# Mutating a minibinder against a pyrophosphokinase

The target was 2-amino-4-hydroxy-6-hydroxymethyldihydropteridine pyrophosphokinase from Rhodospirillales.

Target sequence: MIYLAIGSNLPTIEYGGARDNCEAALEQLERVGISVLKRSRWYITAPLPASEQPDYVNGAAACRSDLSPHDLLRACQEIELIMGRARSSDRNAARTIDIDIVDWDGVRISGPELEIPHPRLAERLFVLNPLRDIAPHWRHPVTGISIDDLLAALGDSQEISLYT

Starting binder: MKYSIKEFLIDMSKLSDEEIKNLTVKDKDTGKIWKIKEESVESLKELKKEGKKVLIIIDYEKDEIYGLYNGKRYYFKQ

Here is the predicted structure of the unmutated complex.
Amino acid sequence: MIYLAIGSNLPTIEYGGARDNCEAALEQLERVGISVLKRSRWYITAPLPASEQPDYVNGAAACRSDLSPHDLLRACQEIELIMGRARSSDRNAARTIDIDIVDWDGVRISGPELEIPHPRLAERLFVLNPLRDIAPHWRHPVTGISIDDLLAALGDSQEISLYT
Amino acid sequence: MKYSIKEFLIDMSKLSDEEIKNLTVKDKDTGKIWKIKEESVESLKELKKEGKKVLIIIDYEKDEIYGLYNGKRYYFKQ
Repeated sequence: MIYLAIGSNLPTIEYGGARDNCEAALEQLERVGISVLKRSRWYITAPLPASEQPDYVNGAAACRSDLSPHDLLRACQEIELIMGRARSSDRNAARTIDIDIVDWDGVRISGPELEIPHPRLAERLFVLNPLRDIAPHWRHPVTGISIDDLLAALGDSQEISLYT
Repeated sequence: MKYSIKEFLIDMSKLSDEEIKNLTVKDKDTGKIWKIKEESVESLKELKKEGKKVLIIIDYEKDEIYGLYNGKRYYFKQ
């Protein structure tokens, strides 16, 4: 099982607002042969670290693919690039969609371009809350720490609410 | 295996007050030894009384180590 985190905080001309971008990202994953088996609820989250950027819409997806880990990263990066082309006037602009590999069962990578599990997942409610929706019994593959213990470490210190 | 972050739980209820006062982490991957900052000791003793587990994070990118519970960070020093 592959666990992806999806996020957006900017509108696109082609897809709409941040939630619409996240929905479109799930469709793009299916289009390139990454099967979405489960999806979380959407969440509204404040930027982390704190900034003047708009709030994010965040979610997670449980996926399956025959791609290698580096080819999955490349596919996710290509979707981010394609969806960001609606704002191509600024190459240094923030991406309109973020797709991160959170974890991949049986895969451990520590390299300059790819780290699995994601190194900062335990610091991020916007990853952990959606991950709990799709995988409530998930444990960190290196440490064995439960998702509930990771959530307890963060508490309610980060602004997060369900998207209604 | 070399990650940007290393993490583990400490169950504070398993430590004596003296062990908390002198709480140290030896990182076997780097050989560094880190000691809890004095200003964190009383808060960690309170977490012990409450039976709480503290997540220890070693951040190799930022060269820092801290305990984390309920969004509060308890920094260590080298």

All structures and binding effects here were computed, and only experiments could confirm them.

## M1->Q

The binder's first residue, M1, rested against target R108. Introducing M1->Q was predicted to leave binding about the same, so the starting design was kept. Q1 only grazed target S110, and binder Y69 lost its packing against target A152, suggesting that neither original contact was essential.

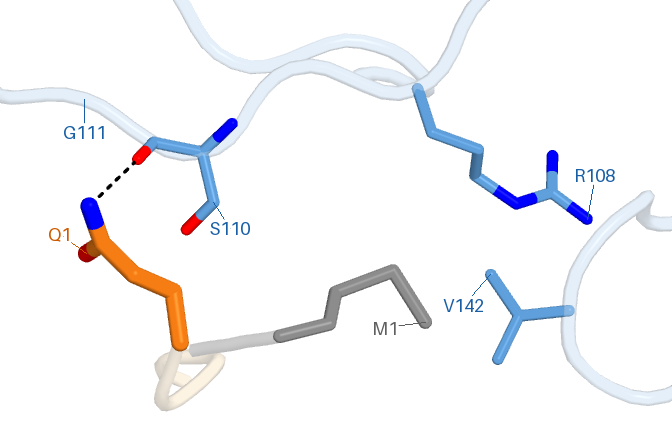
M1->Q near target R108 and S110, with the old side chain gray, the new one orange and target residues blue. These views use one predicted model apiece and draw its polar contacts as dashes; some don't hold up in repeat predictions, and the text doesn't count them.

## L9->R, L55->K and L68->Q

These binder leucines lay on neighboring target residues: L9 on I145 and D149, L55 on L150 and A153, and L68 on A153. The variant behaved in prediction as a severely compromised binder, with no reliable pose. Charged and polar groups probably suited this largely nonpolar patch poorly, though no single mutation could be blamed.

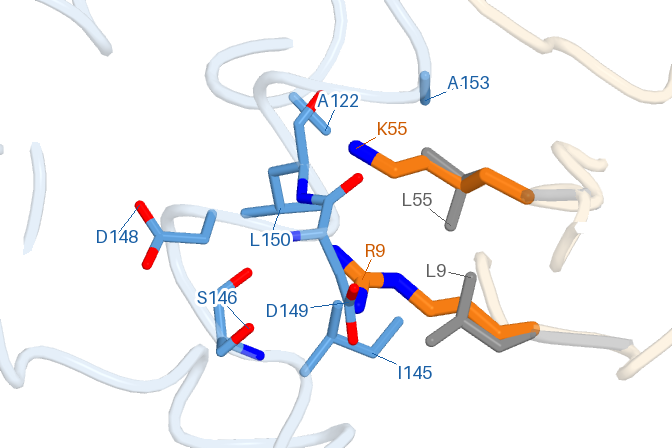
L9->R and L55->K overlaid on the earlier pose, near target I145, D149, L150 and A153.

## L68->E

This candidate changed only L68, the leucine against target A153. When introduced into this binder, L68->E greatly impaired predicted binding. Its placement became uncertain, plausibly because glutamate lost leucine's fit and brought a charge against alanine's methyl group.

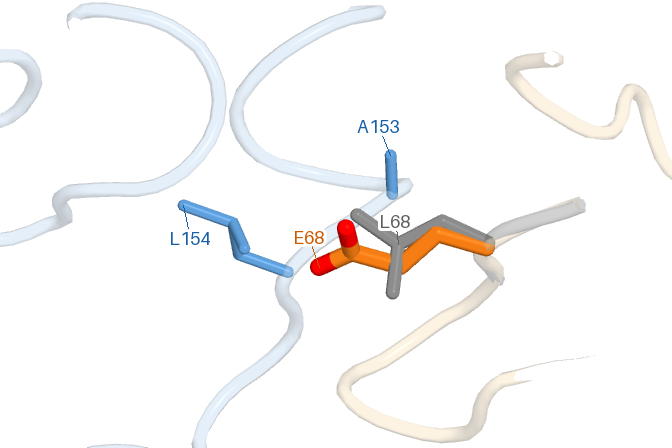
L68->E overlaid on the earlier pose, beside target A153 and L154.

## K53->Y, L55->V and L68->S

Binder K53 formed a salt bridge with target D149, while L55 and L68 covered target A153, with L55 also touching L150. Introducing these three mutations was predicted to lower binding sharply. No dependable pose emerged. Losing the positive charge, shortening the leucines, or both could have been responsible.

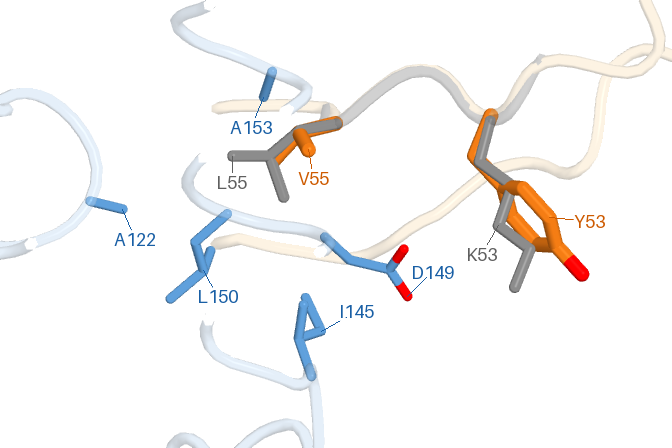
K53->Y and L55->V overlaid on the earlier pose, near target D149, L150 and A153.

## S4->T and Y75->K

Binder S4 hydrogen-bonded to target E115, including through the backbone; Y75 had no lasting target contact. This variant behaved as an improved binder in the model and became the best design so far.

T4 kept a hydrogen bond to E115 and packed against target P119, although binder Y3 lost its packing on target S110 and E115. Threonine retains serine's hydroxyl and adds a methyl group, which may have suited the proline ring. K75 made no steady contact, but its contribution could not be separated.

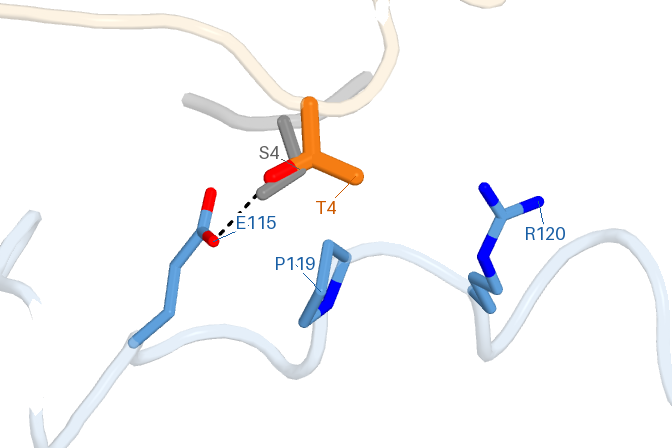
S4->T beside target E115, P119 and R120.

## K53->E

Binder K53 still paired with target D149. When introduced into the best design so far, K53->E greatly impaired computed binding. The binder could not be placed reliably, probably because the salt bridge was gone and two negative charges would now meet.

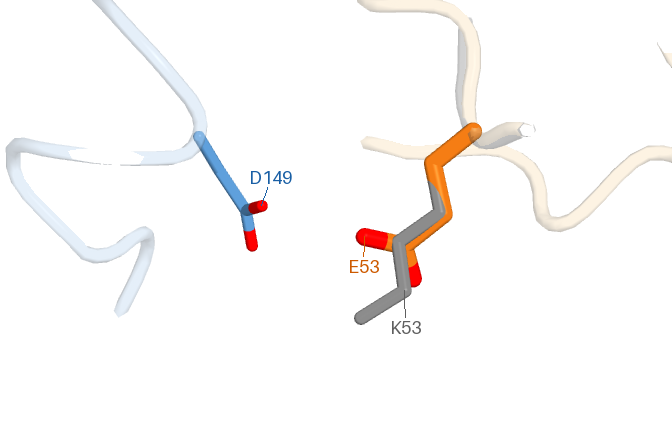
K53->E overlaid on the earlier pose, beside target D149.

## L9->Q and E61->D

Binder L9 lay against target I145 and D149, and E61 formed a salt bridge with target R120. Introducing L9->Q and E61->D was predicted to weaken binding greatly. The pose was unreliable. Glutamine may have been too polar for I145, or aspartate, despite keeping the charge, too short to reach R120.

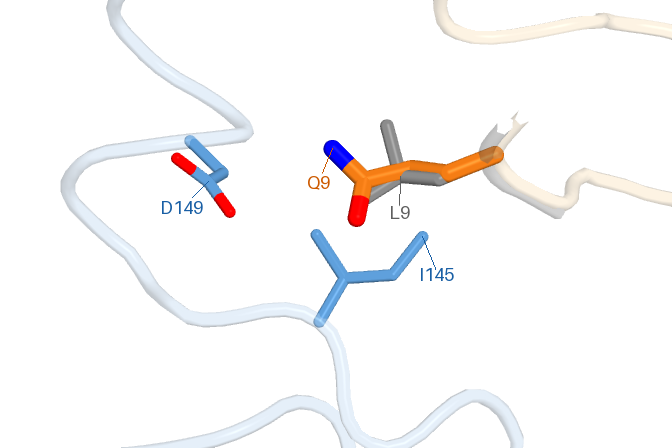
L9->Q beside target I145 and D149.

## E7->Y, L9->I and L68->K

Binder E7 only brushed target P119, A122, H140 and T143. L9 contacted target I145 and D149, and L68 contacted target A153. The variant behaved as a compromised binder in the prediction and was set aside.

Y7 hydrogen-bonded to the P119 backbone and packed on A122. I9 kept only I145, while K68 lay against target L154 instead of A153. Disturbing the leucine contacts may have outweighed anything tyrosine offered.

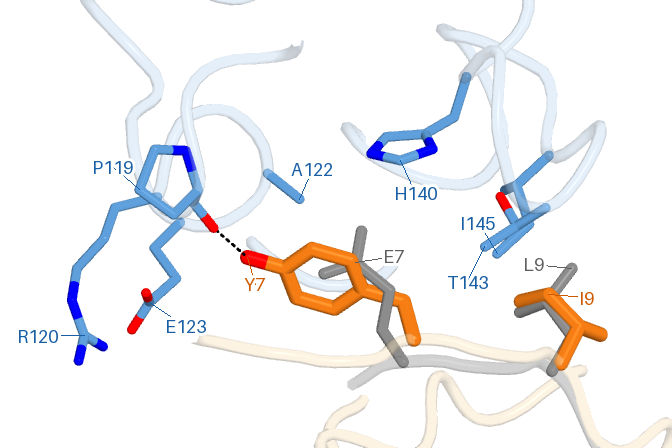
E7->Y and L9->I near target P119, A122 and I145.

## T4->I, L9->K and G71->A

Binder T4 contacted target E115 and P119, L9 contacted I145 and D149, and G71 made backbone-to-backbone hydrogen bonds with A153 and L154. When introduced together, these mutations severely impaired modelled binding, leaving no trustworthy pose. Each was a possible cause: isoleucine removed a hydroxyl, lysine brought charge near I145, and alanine restricted a loop's backbone.

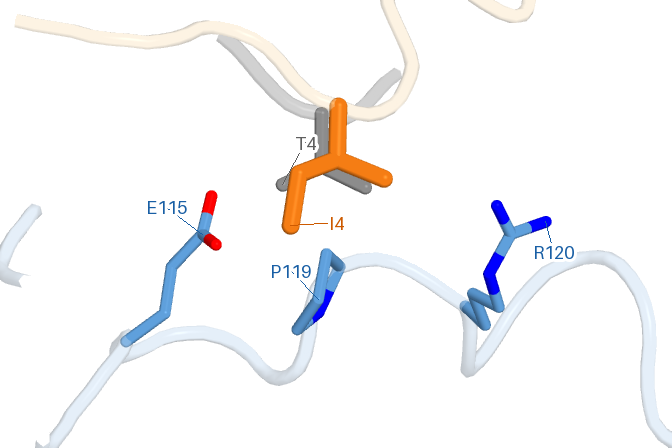
T4->I overlaid on the earlier pose, near target E115, P119 and R120.

## D59->Y

Binder D59 formed a salt bridge with target R120 but also sat near the like-charged target E123. Introducing D59->Y was predicted to lower binding. Tyrosine's contacts were uncertain. Losing the bridge or adding bulk presumably cost more than any relief from repulsion.

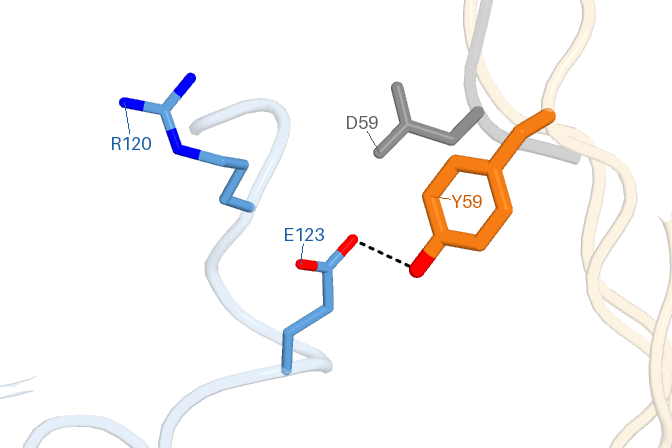
D59->Y beside target R120 and E123.

## G71->Y

Binder G71, in a loop, hydrogen-bonded to the backbone of target A153 and L154. Variant G71->Y behaved in the model as a much poorer binder, without a reliable pose. Glycine permits backbone angles and close approaches that other residues resist. This loop may have needed that freedom, since the candidate carrying alanine here also fared badly.

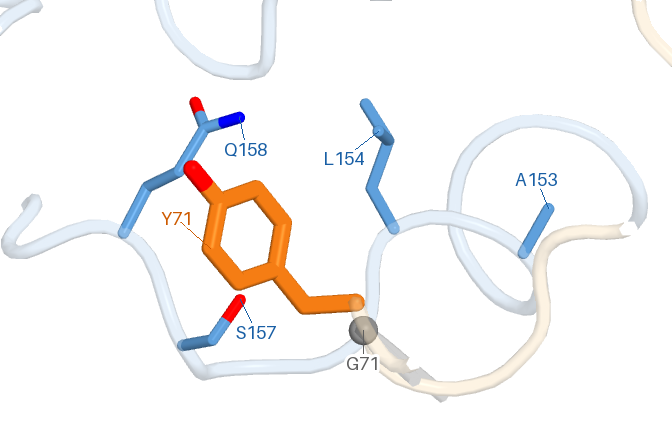
G71->Y near target A153, L154, S157 and Q158.

## L68->F

Binder L68 sat on a strand, against target A153. When introduced into this binder, L68->F sharply reduced predicted binding. No convincing pose remained, although phenylalanine is also nonpolar. Together with the earlier substitutions here, this suggested that leucine's size and shape mattered as well as its hydrophobicity.

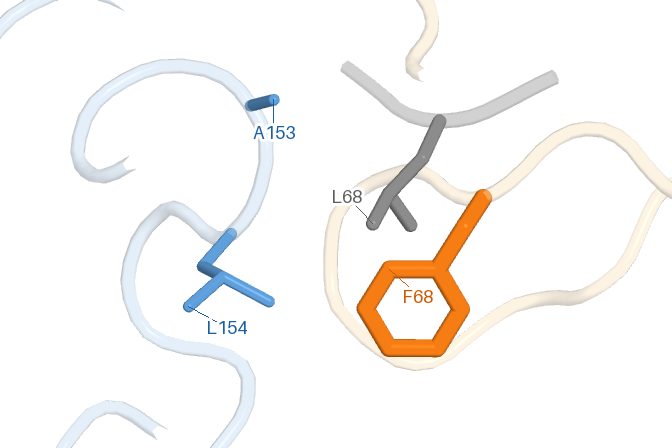
L68->F beside target A153 and L154.

## K53->E and Y69->F

Binder K53 paired with target D149, while Y69 only skimmed target A152 and A153. Introducing both mutations was predicted to lower binding drastically, and the pose was again uncertain. K53->E alone had done similar damage, so little could be learned about Y69's hydroxyl.

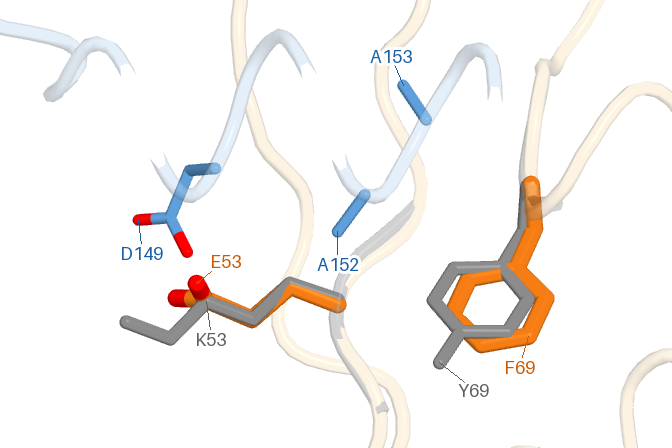
K53->E and Y69->F overlaid on the earlier pose, near target D149, A152 and A153.

## E7->Y, I36->V and F76->L

Binder E7 lightly touched target P119, A122, H140 and T143; I36 and F76, both in loops, had no steady target contacts. This variant behaved as a greatly improved binder in the prediction, and all three mutations were carried forward.

Y7 again hydrogen-bonded to the P119 backbone and packed on A122, while binder I5 lost its packing on target R120. V36 and L76 made no steady contacts. Tyrosine may have filled a site that glutamate used poorly, now with L9 and L68 intact, but the loop mutations could also have helped.

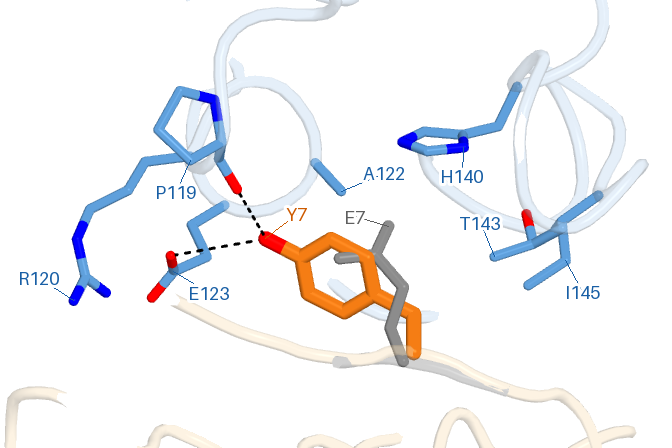
E7->Y near target P119, A122, H140 and T143.

## Y7->L

Binder Y7 contacted target A122 and the P119 backbone. When introduced into the best design so far, Y7->L improved predicted binding and was kept.

L7 gave up the hydrogen bond but packed on both A122 and target H140. Binder I5 shifted from target P119 back to R120, Y3 regained target S110, and T4 gained a backbone hydrogen bond to target E115. Nonpolar fit therefore seemed more valuable here than tyrosine's hydrogen bond, and the smaller leucine may have let nearby residues settle.

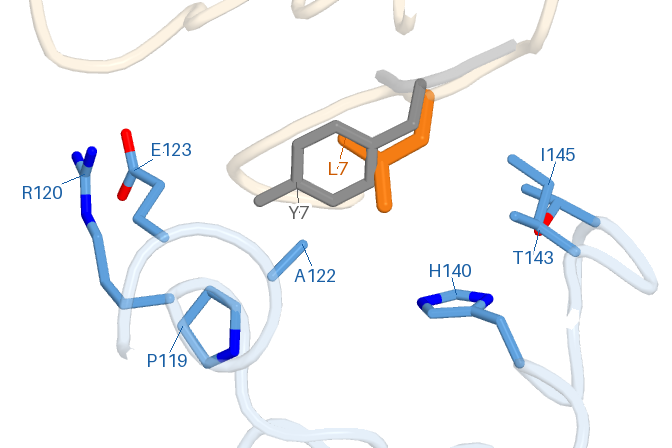
Y7->L near target P119, A122 and H140.

## What the predictions favored

The best design overall carried S4->T, E7->L, I36->V, Y75->K and F76->L, and was predicted to bind far better than the start, with a confidently modelled interface.

Final binder: MKYTIKLFLIDMSKLSDEEIKNLTVKDKDTGKIWKVKEESVESLKELKKEGKKVLIIIDYEKDEIYGLYNGKRYKLKQ

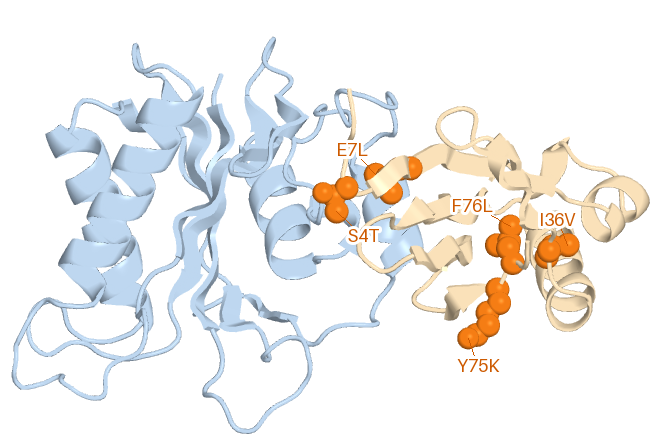
The final complex, with the target pale blue, the binder pale orange and side chains differing from the start as orange spheres.

The predictions favored well-fitted leucines on the binder: L7 against target A122 and H140, L9 against I145, L55 against L150 and A153, and L68 against A153. The evidence was most direct at positions 7 and 68, since 9 and 55 changed only alongside other residues.

They also favored complementary charges, with binder K53 facing target D149, and D59 and, less certainly, E61 facing R120. Threonine at binder position 4 served both target E115 and P119, while glycine at 71 preserved the backbone bonds to A153 and L154. Position 1 tolerated glutamine.

The changes to avoid, by these predictions, were polar or charged replacements for the interface leucines, an aromatic ring at binder positions 59, 68 or 71, and a negative charge opposite target D149.